Designing a minibinder against a DUF4265 protein

The starting design is an 89-residue minibinder set against a DUF4265 domain-containing protein from Actinomycetes. All structures and binding changes here are a computational model's predictions, not observations.

Target sequence: MTVDSNHLVTAVLEKSGHRTLRVALVVDHPDRDQLHELLHAKVVEADLPHEWLQGTYLAVDLPPGTDPTALVKTLEAPAQTGALHWEIDS

Starting design: SKKYLFYVRVPPFYGKEMTLEQAATLHVMFLLRRYVRVKGKMKAKVETKGDRARVEVTFIKDGRNGVAIANVSLESEKEFRIEMDVPIN

Predicted starting complex, target first:
Amino acid sequence: MTVDSNHLVTAVLEKSGHRTLRVALVVDHPDRDQLHELLHAKVVEADLPHEWLQGTYLAVDLPPGTDPTALVKTLEAPAQTGALHWEIDS
Amino acid sequence: SKKYLFYVRVPPFYGKEMTLEQAATLHVMFLLRRYVRVKGKMKAKVETKGDRARVEVTFIKDGRNGVAIANVSLESEKEFRIEMDVPIN
Repeated sequence: MTVDSNHLVTAVLEKSGHRTLRVALVVDHPDRDQLHELLHAKVVEADLPHEWLQGTYLAVDLPPGTDPTALVKTLEAPAQTGALHWEIDS
Repeated sequence: SKKYLFYVRVPPFYGKEMTLEQAATLHVMFLLRRYVRVKGKMKAKVETKGDRARVEVTFIKDGRNGVAIANVSLESEKEFRIEMDVPIN
């Protein structure tokens, strides 16, 4: 992390407990569109800041104190079948 | 204007199913969601040169037009450096 006087507050906020859930849907998987709809509904229901790129890449903000368990549970079976890749990064 | 500097870990799927243009666009728009709290639609233009990308995002927040200009570079095999300037309207 590099910090200067104009960006110090922003860098501290990044380090102050925000995590990022990242999901990549496998483009040619037969369940891709269903997974997109399911994940989108879960993230909207949780009222989490998020962004999709091309309907296949998802980034979700996990503010400090956010429990990601319900989201992670939604991801486990699809990840095991190779339908998506996911990670949480701080 | 507000100026931001982020170091963002390169996702493990970068370079496989995600290009620099896609990764830069996604992360700049995401950072606007997280830190500027943009909730509406965003429109992005991206230009790449080598391992660098310039992303311009236009958006509407609280009824006002906003623009963010970000320069994204691959700092290492595992890290993006993102300089983002959000002029105040």

The binder's first helix lies across the target's strands. Its Leu26 and Phe30 cover the area around target Ala59, its Gln22 hydrogen-bonds to target Gln54, and its Arg33 and Arg34 form salt bridges with target Glu51 and Asp61, respectively. Binder Arg9, on the first strand, pairs with target Glu87 and Asp89, while the following loop meets target Ala24, Tyr57 and Glu87.

Each round edits the binder and is compared with the working design, the best so far.

Round 1. Would Leu26→Glu be predicted to mature affinity?

Result: No, predicted affinity stays flat. In the helix, leucine rests against target Glu51, Leu53 and Ala59; glutamate trades these contacts for a salt bridge with target Arg22. The gain may offset the loss. The starting design remains the working design.

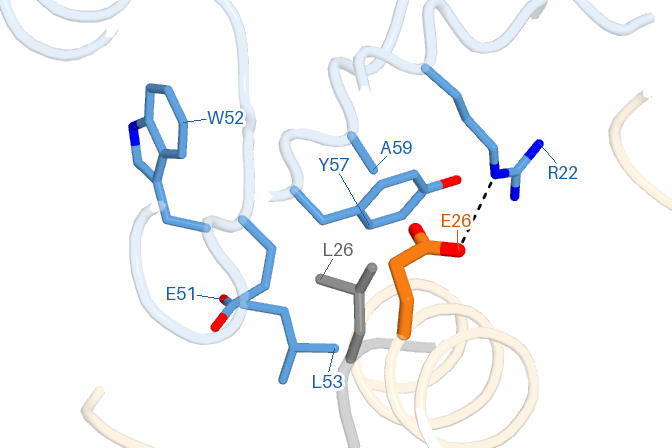
Leu26→Glu near target Arg22, Glu51, Leu53 and Ala59, with the old side chain gray, the new one orange and target residues blue. In every panel, a dashed line is a polar contact in that particular model; the text goes by what most predictions agree on, which may be fewer bonds.

Round 2. Would the Phe30→Met + Arg37→Glu variant hurt the binder's modelled grip?

Result: No, binding is expected to hold steady. Methionine, also large and nonpolar, keeps phenylalanine's contacts with target Ala59, Val60 and Asp61, and exchanges Thr20 for His50 and Glu51. In the binder's loop, Arg37 only grazes target Pro49, and glutamate finds no lasting partner. Neither edit is kept.

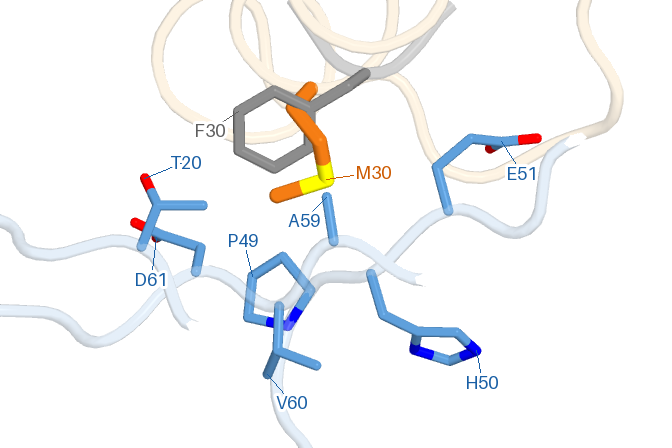
Phe30→Met among target Thr20, His50, Glu51, Ala59, Val60 and Asp61.

Round 3. Does Tyr7→Gln damage predicted binding?

Result: It doesn't; computed binding is stable. Tyrosine on the first strand has no consistent target contact, and glutamine merely brushes target Leu13 and Glu14, so little seems to be at stake. Tyr7 stays.

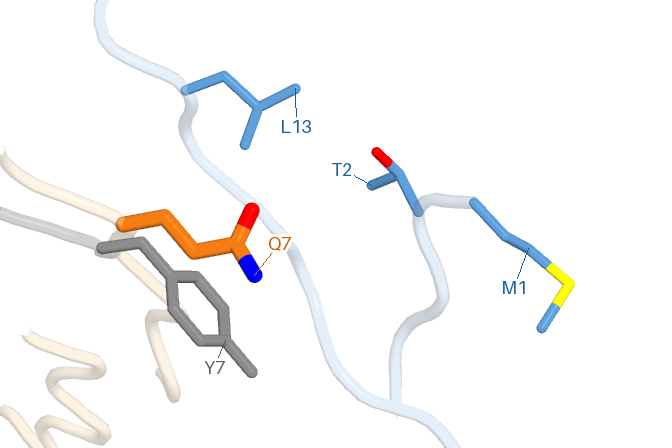
Tyr7→Gln with target Met1, Thr2 and Leu13.

Round 4. Is Arg34→Glu + Tyr35→Ile tolerated without loss of predicted affinity?

Result: No, predicted affinity is lost, and the variant cannot be placed reliably on the target. In the working design, the helix's Arg34 touches target His18, hydrogen-bonds to Thr20 and the Arg19 backbone, and pairs with Asp61, whereas binder Tyr35 has no stable contact. The charge reversal is the likelier cause, but this pair cannot settle that. Both edits are dropped.

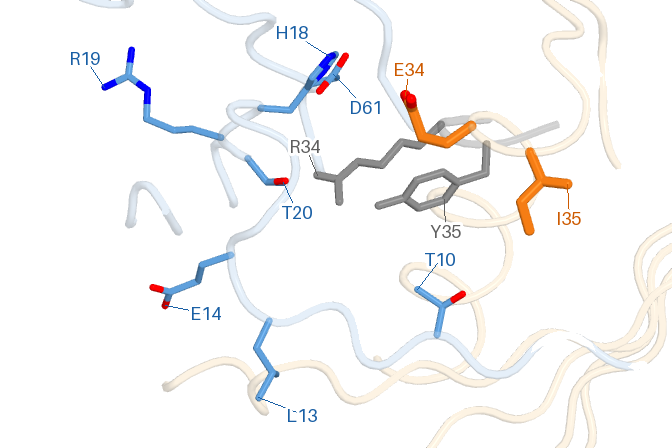
Arg34→Glu + Tyr35→Ile with target Leu13, His18, Arg19, Thr20 and Asp61.

Round 5. Would Arg34→Glu alone count as affinity-maturing in the model?

Result: No, it erodes predicted affinity, again leaving the binder's placement uncertain. This edit is therefore enough to do harm. Glutamate cannot donate arginine's hydrogen bonds and would probably be repelled by target Asp61. Arg34 stays.

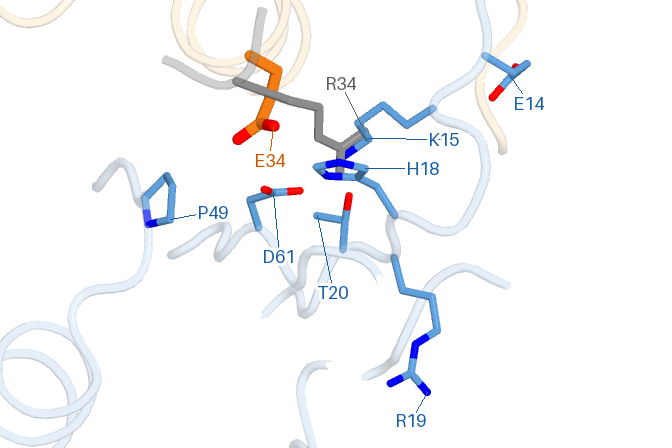
Arg34→Glu with target His18, Arg19, Thr20 and Asp61.

Round 6. Would the Gln22→Glu variant be expected to loosen the binder's grip?

Result: No, predicted binding holds steady. Both side chains reach from the helix to lie against target Leu53 and hydrogen-bond to Gln54. Their similar shape and shared ability to accept a hydrogen bond may explain the tie. The edit is set aside.

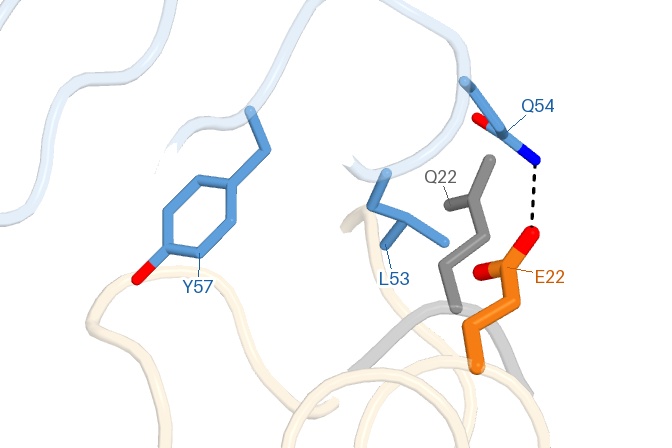
Gln22→Glu beside target Leu53, Gln54 and Tyr57.

Round 7. Assess whether Pro12→Ser damages modelled binding.

Result: It doesn't; predicted binding improves greatly. Proline in the loop simply rests on target Glu87, while serine hydrogen-bonds to it through both backbone and side chain. Proline has no backbone NH to donate, so supplying one plausibly helps. Binder Phe13 also gains contact with target Glu87, although binder Arg9 loses its salt bridge there. Ser12 enters the working design.

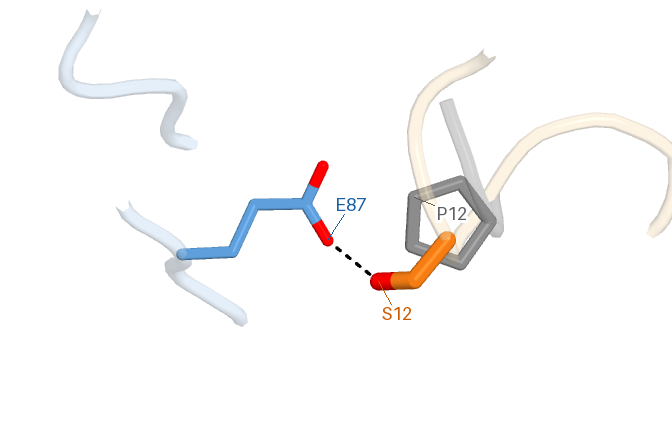
Pro12→Ser next to target Glu87.

Round 8. Is Ser12→Lys tolerated without loss of computed affinity?

Result: Yes, with predicted affinity unchanged. Lysine keeps the backbone hydrogen bond to target Glu87, loses serine's side-chain bond and adds one to the backbone of target Trp86. This suggests that serine's hydroxyl is replaceable. Ser12 stays.

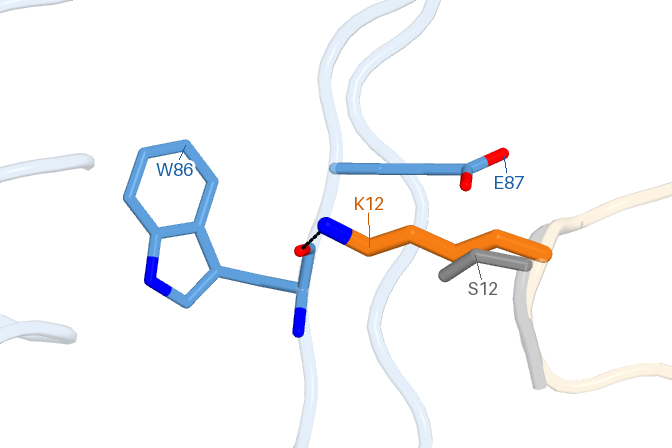
Ser12→Lys with target Trp86 and Glu87.

Round 9. Would Tyr35→Phe be considered affinity-maturing in the model?

Result: No, it erodes predicted affinity. Tyrosine at this helix position has no persistent target contact, while phenylalanine touches target Met1. Neighboring binder Arg34 switches a hydrogen bond from the target's Arg19 backbone to His18. That shift might matter, but the contacts give no clear explanation. Tyr35 stays.

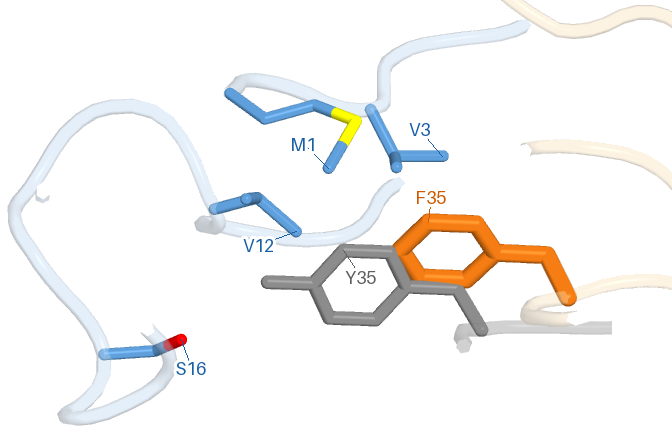
Tyr35→Phe near target Met1, Val3, Val12 and Ser16.

Round 10. Would the Arg33→Gln variant hurt the binder's predicted grip?

Result: Yes, it is expected to weaken binding sharply. Arginine lies against target Glu51 and forms a salt bridge with it. Neutral glutamine instead touches target Pro49 and hydrogen-bonds to the His50 backbone, apparently a poor substitute for the charge pair. Arg33 stays.

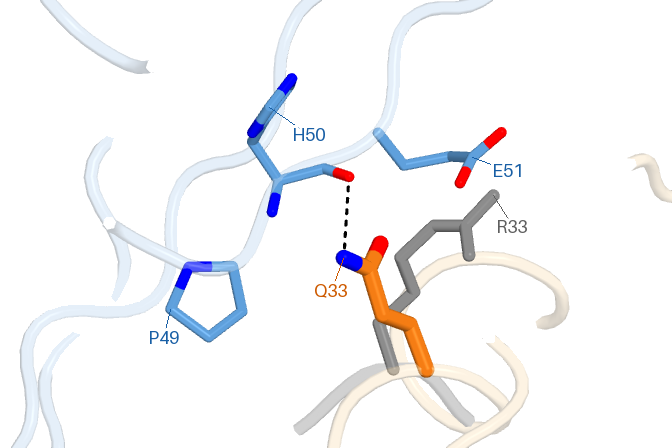
Arg33→Gln with target Pro49, His50 and Glu51.

Round 11. Assess whether His27→Asp damages computed binding.

Result: It doesn't; predicted binding improves. In the working design, this helix histidine touches target Arg22 and hydrogen-bonds to it. Aspartate makes a salt bridge instead, and a full negative charge probably suits the arginine better. Unlike the edit in round 1, it leaves binder Leu26 in place. Asp27 joins the working design.

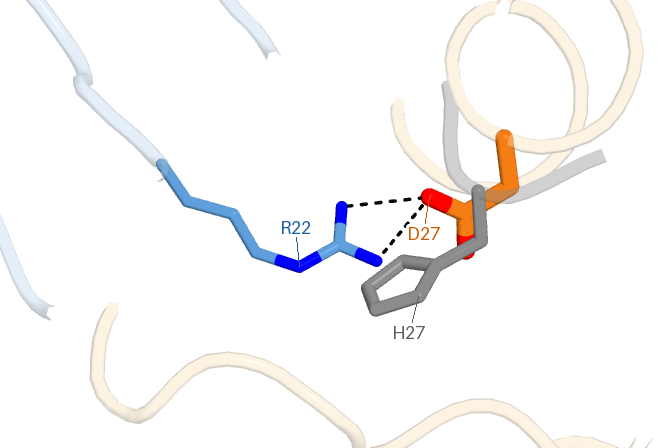
His27→Asp beside target Arg22.

Round 12. Is Arg9→Lys + Gln22→Leu tolerated without loss of modelled affinity?

Result: No, predicted affinity falls steeply. Lysine touches target Asp89 just as arginine does. Leucine retains glutamine's contacts with target Leu53 and Tyr57 but cannot hydrogen-bond to Gln54. That missing bond is the natural suspect, though the edits are not separated here. Neither is kept.

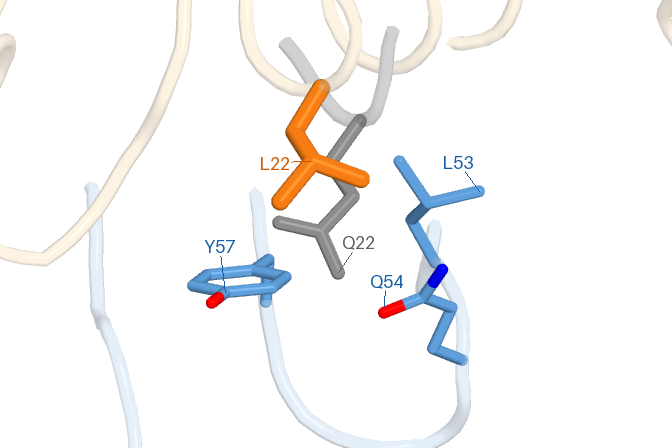
Gln22→Leu with target Leu53, Gln54 and Tyr57.

Round 13. Would Arg9→Val be expected to mature affinity?

Result: No, computed affinity stays flat. In the working design, this strand arginine touches target Asp89 without a salt bridge, and valine makes the same contact. Positive charge seems dispensable here. The edit is not adopted.

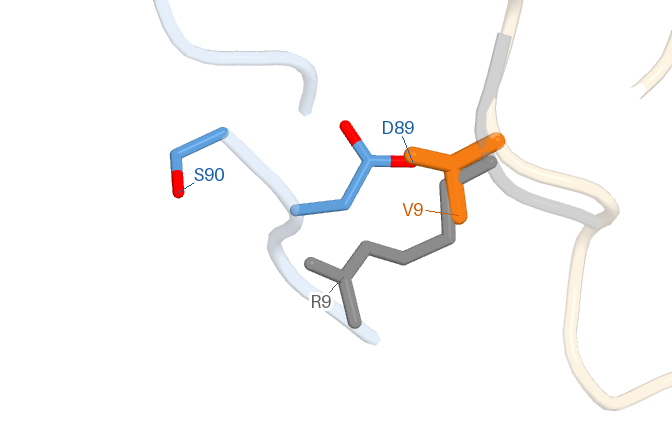
Arg9→Val near target Asp89 and Ser90.

Round 14. Would the Ser12→Tyr variant weaken the binder's modelled hold?

Result: No, binding is predicted to stay level. Tyrosine gives up the side-chain hydrogen bond to target Glu87 but preserves the backbone one. Serine, lysine and tyrosine all share that backbone bond, making it the likeliest source of the gain over proline. Ser12 stays.

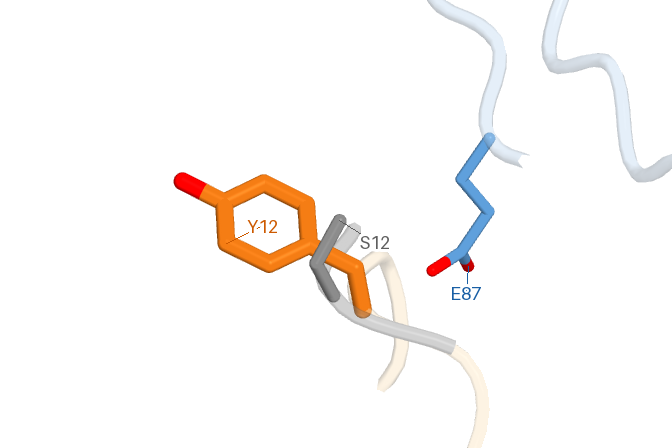
Ser12→Tyr next to target Glu87.

Round 15. Does Arg9→Lys alone damage predicted binding?

Result: It doesn't; modelled binding is stable, and the contact with target Asp89 persists. This points to Gln22→Leu as the cause of the drop in round 12. Glutamine and glutamate both hydrogen-bond to target Gln54, and leucine's inability to do so probably matters. The working design is unchanged.

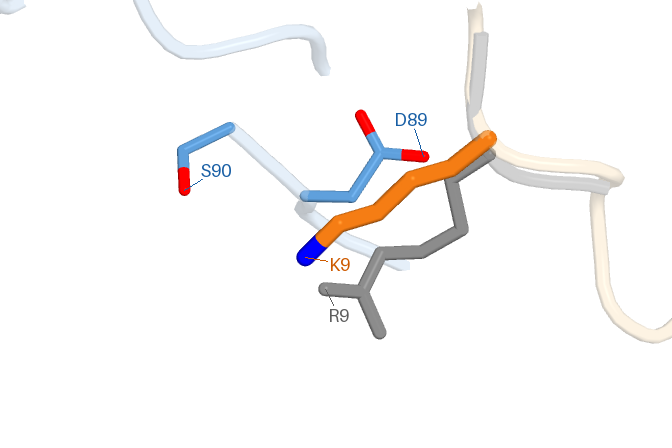
Arg9→Lys near target Asp89 and Ser90.

Round 16. Is Phe30→Asn tolerated without loss of predicted affinity?

Result: No, much of the predicted affinity is lost. Phenylalanine spans target Thr20, Ala59, Val60 and Asp61. Asparagine hydrogen-bonds to Thr20 and still touches Ala59, but no longer reaches the rest. A small polar side chain apparently cannot replace broad nonpolar coverage. Phe30 stays.

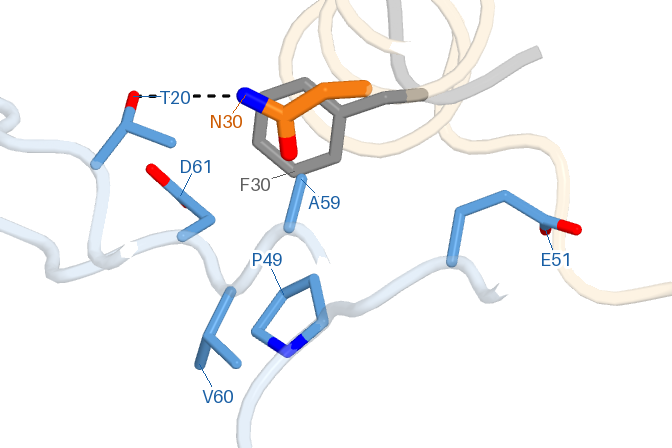
Phe30→Asn among target Thr20, Ala59, Val60 and Asp61.

Round 17. Would Lys3→Ser be predicted to mature affinity?

Result: No, modelled affinity stays flat. Early in the first strand, lysine only skims target Asn6 through Val9, and serine skims Ser5. Such faint contacts probably contribute little. Lys3 stays.

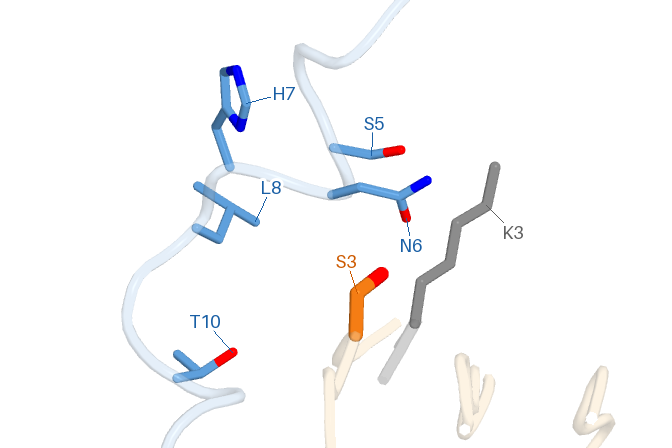
Lys3→Ser near target Ser5, Asn6, His7 and Leu8.

Round 18. Would the Phe30→Tyr variant hurt the binder's computed grip?

Result: Yes, it is predicted to weaken binding. Tyrosine covers the same target residues and adds a hydrogen bond to the Asp61 backbone, while binder Arg34 again swaps its bond to the target's Arg19 backbone for one to His18. The cost of burying a hydroxyl, or of disturbing that arginine, may outweigh the new bond. Phe30 stays.

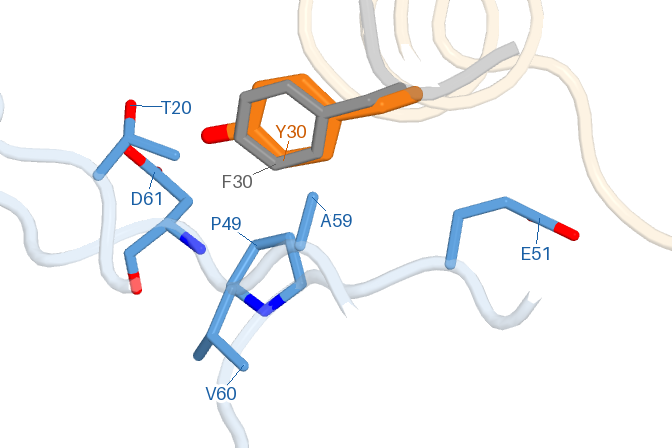
Phe30→Tyr among target Thr20, Ala59, Val60 and Asp61.

Round 19. Assess whether Arg9→Pro + Phe13→Trp damages predicted binding.

Result: It doesn't; computed binding improves. Proline keeps the contact with target Asp89. In the loop, phenylalanine touches target Arg22, Ala24, His85 and Glu87, and the larger tryptophan also reaches Val23, Tyr57 and Trp86, although binder Glu17 loses its contacts with target Tyr57 and His85. Wider aromatic coverage is a plausible explanation, but neither edit is tested alone, so the credit belongs to the pair. Both enter the working design.

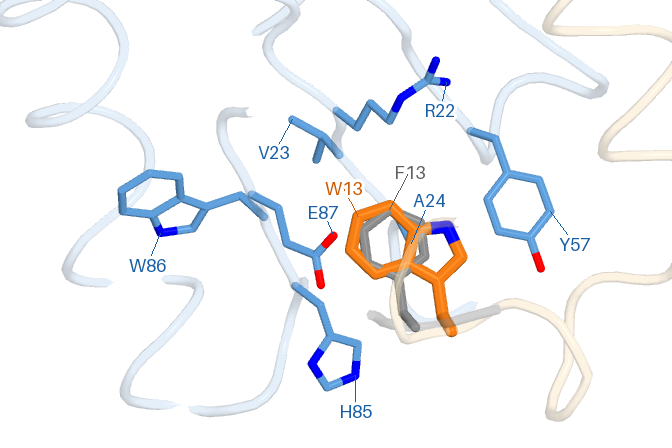
Phe13→Trp among target Arg22, Val23, Ala24, Tyr57, His85, Trp86 and Glu87.

The best design overall carries Arg9→Pro + Pro12→Ser + Phe13→Trp + His27→Asp. It is predicted to bind far better than the starting design, and its interface is modelled with confidence.

Final design: SKKYLFYVPVPSWYGKEMTLEQAATLDVMFLLRRYVRVKGKMKAKVETKGDRARVEVTFIKDGRNGVAIANVSLESEKEFRIEMDVPIN

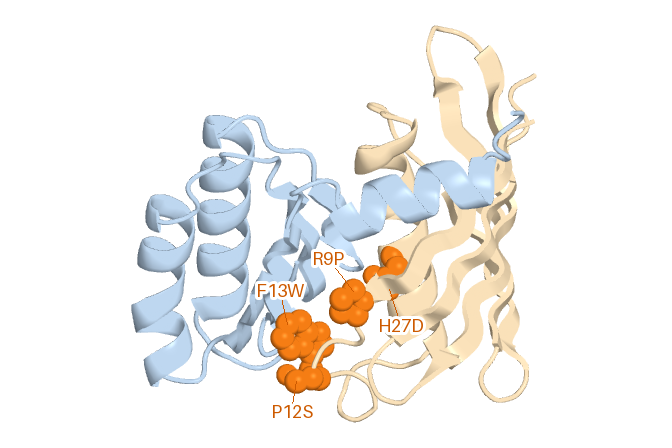
The whole final complex, with the target pale blue, the binder pale orange and side chains that differ from the start as orange spheres.

For this target, the predictions favor a binder helix that matches the charges it faces: arginine at 33 for target Glu51, arginine at 34 for target Asp61, and aspartate at 27 for target Arg22. Binder position 30 suits a large nonpolar side chain over target Ala59 and Val60, with phenylalanine retained and methionine tolerated in a paired edit. Position 22 appears to need a hydrogen-bond partner for target Gln54, such as glutamine or glutamate.

In the binder's loop, the predictions favor a residue at 12 whose backbone can hydrogen-bond to target Glu87, with considerable freedom in its side chain. Tryptophan at 13, spread between target Ala24 and Trp86, is favored together with proline at 9. Binder positions 3, 7 and 9 accept the single edits tried, and 26 can trade its nonpolar contacts for a salt bridge.

The predictions argue against proline at binder position 12, leucine at 22, asparagine or tyrosine at 30, removing the charge at 33, reversing it at 34 and, for less clear reasons, phenylalanine at 35.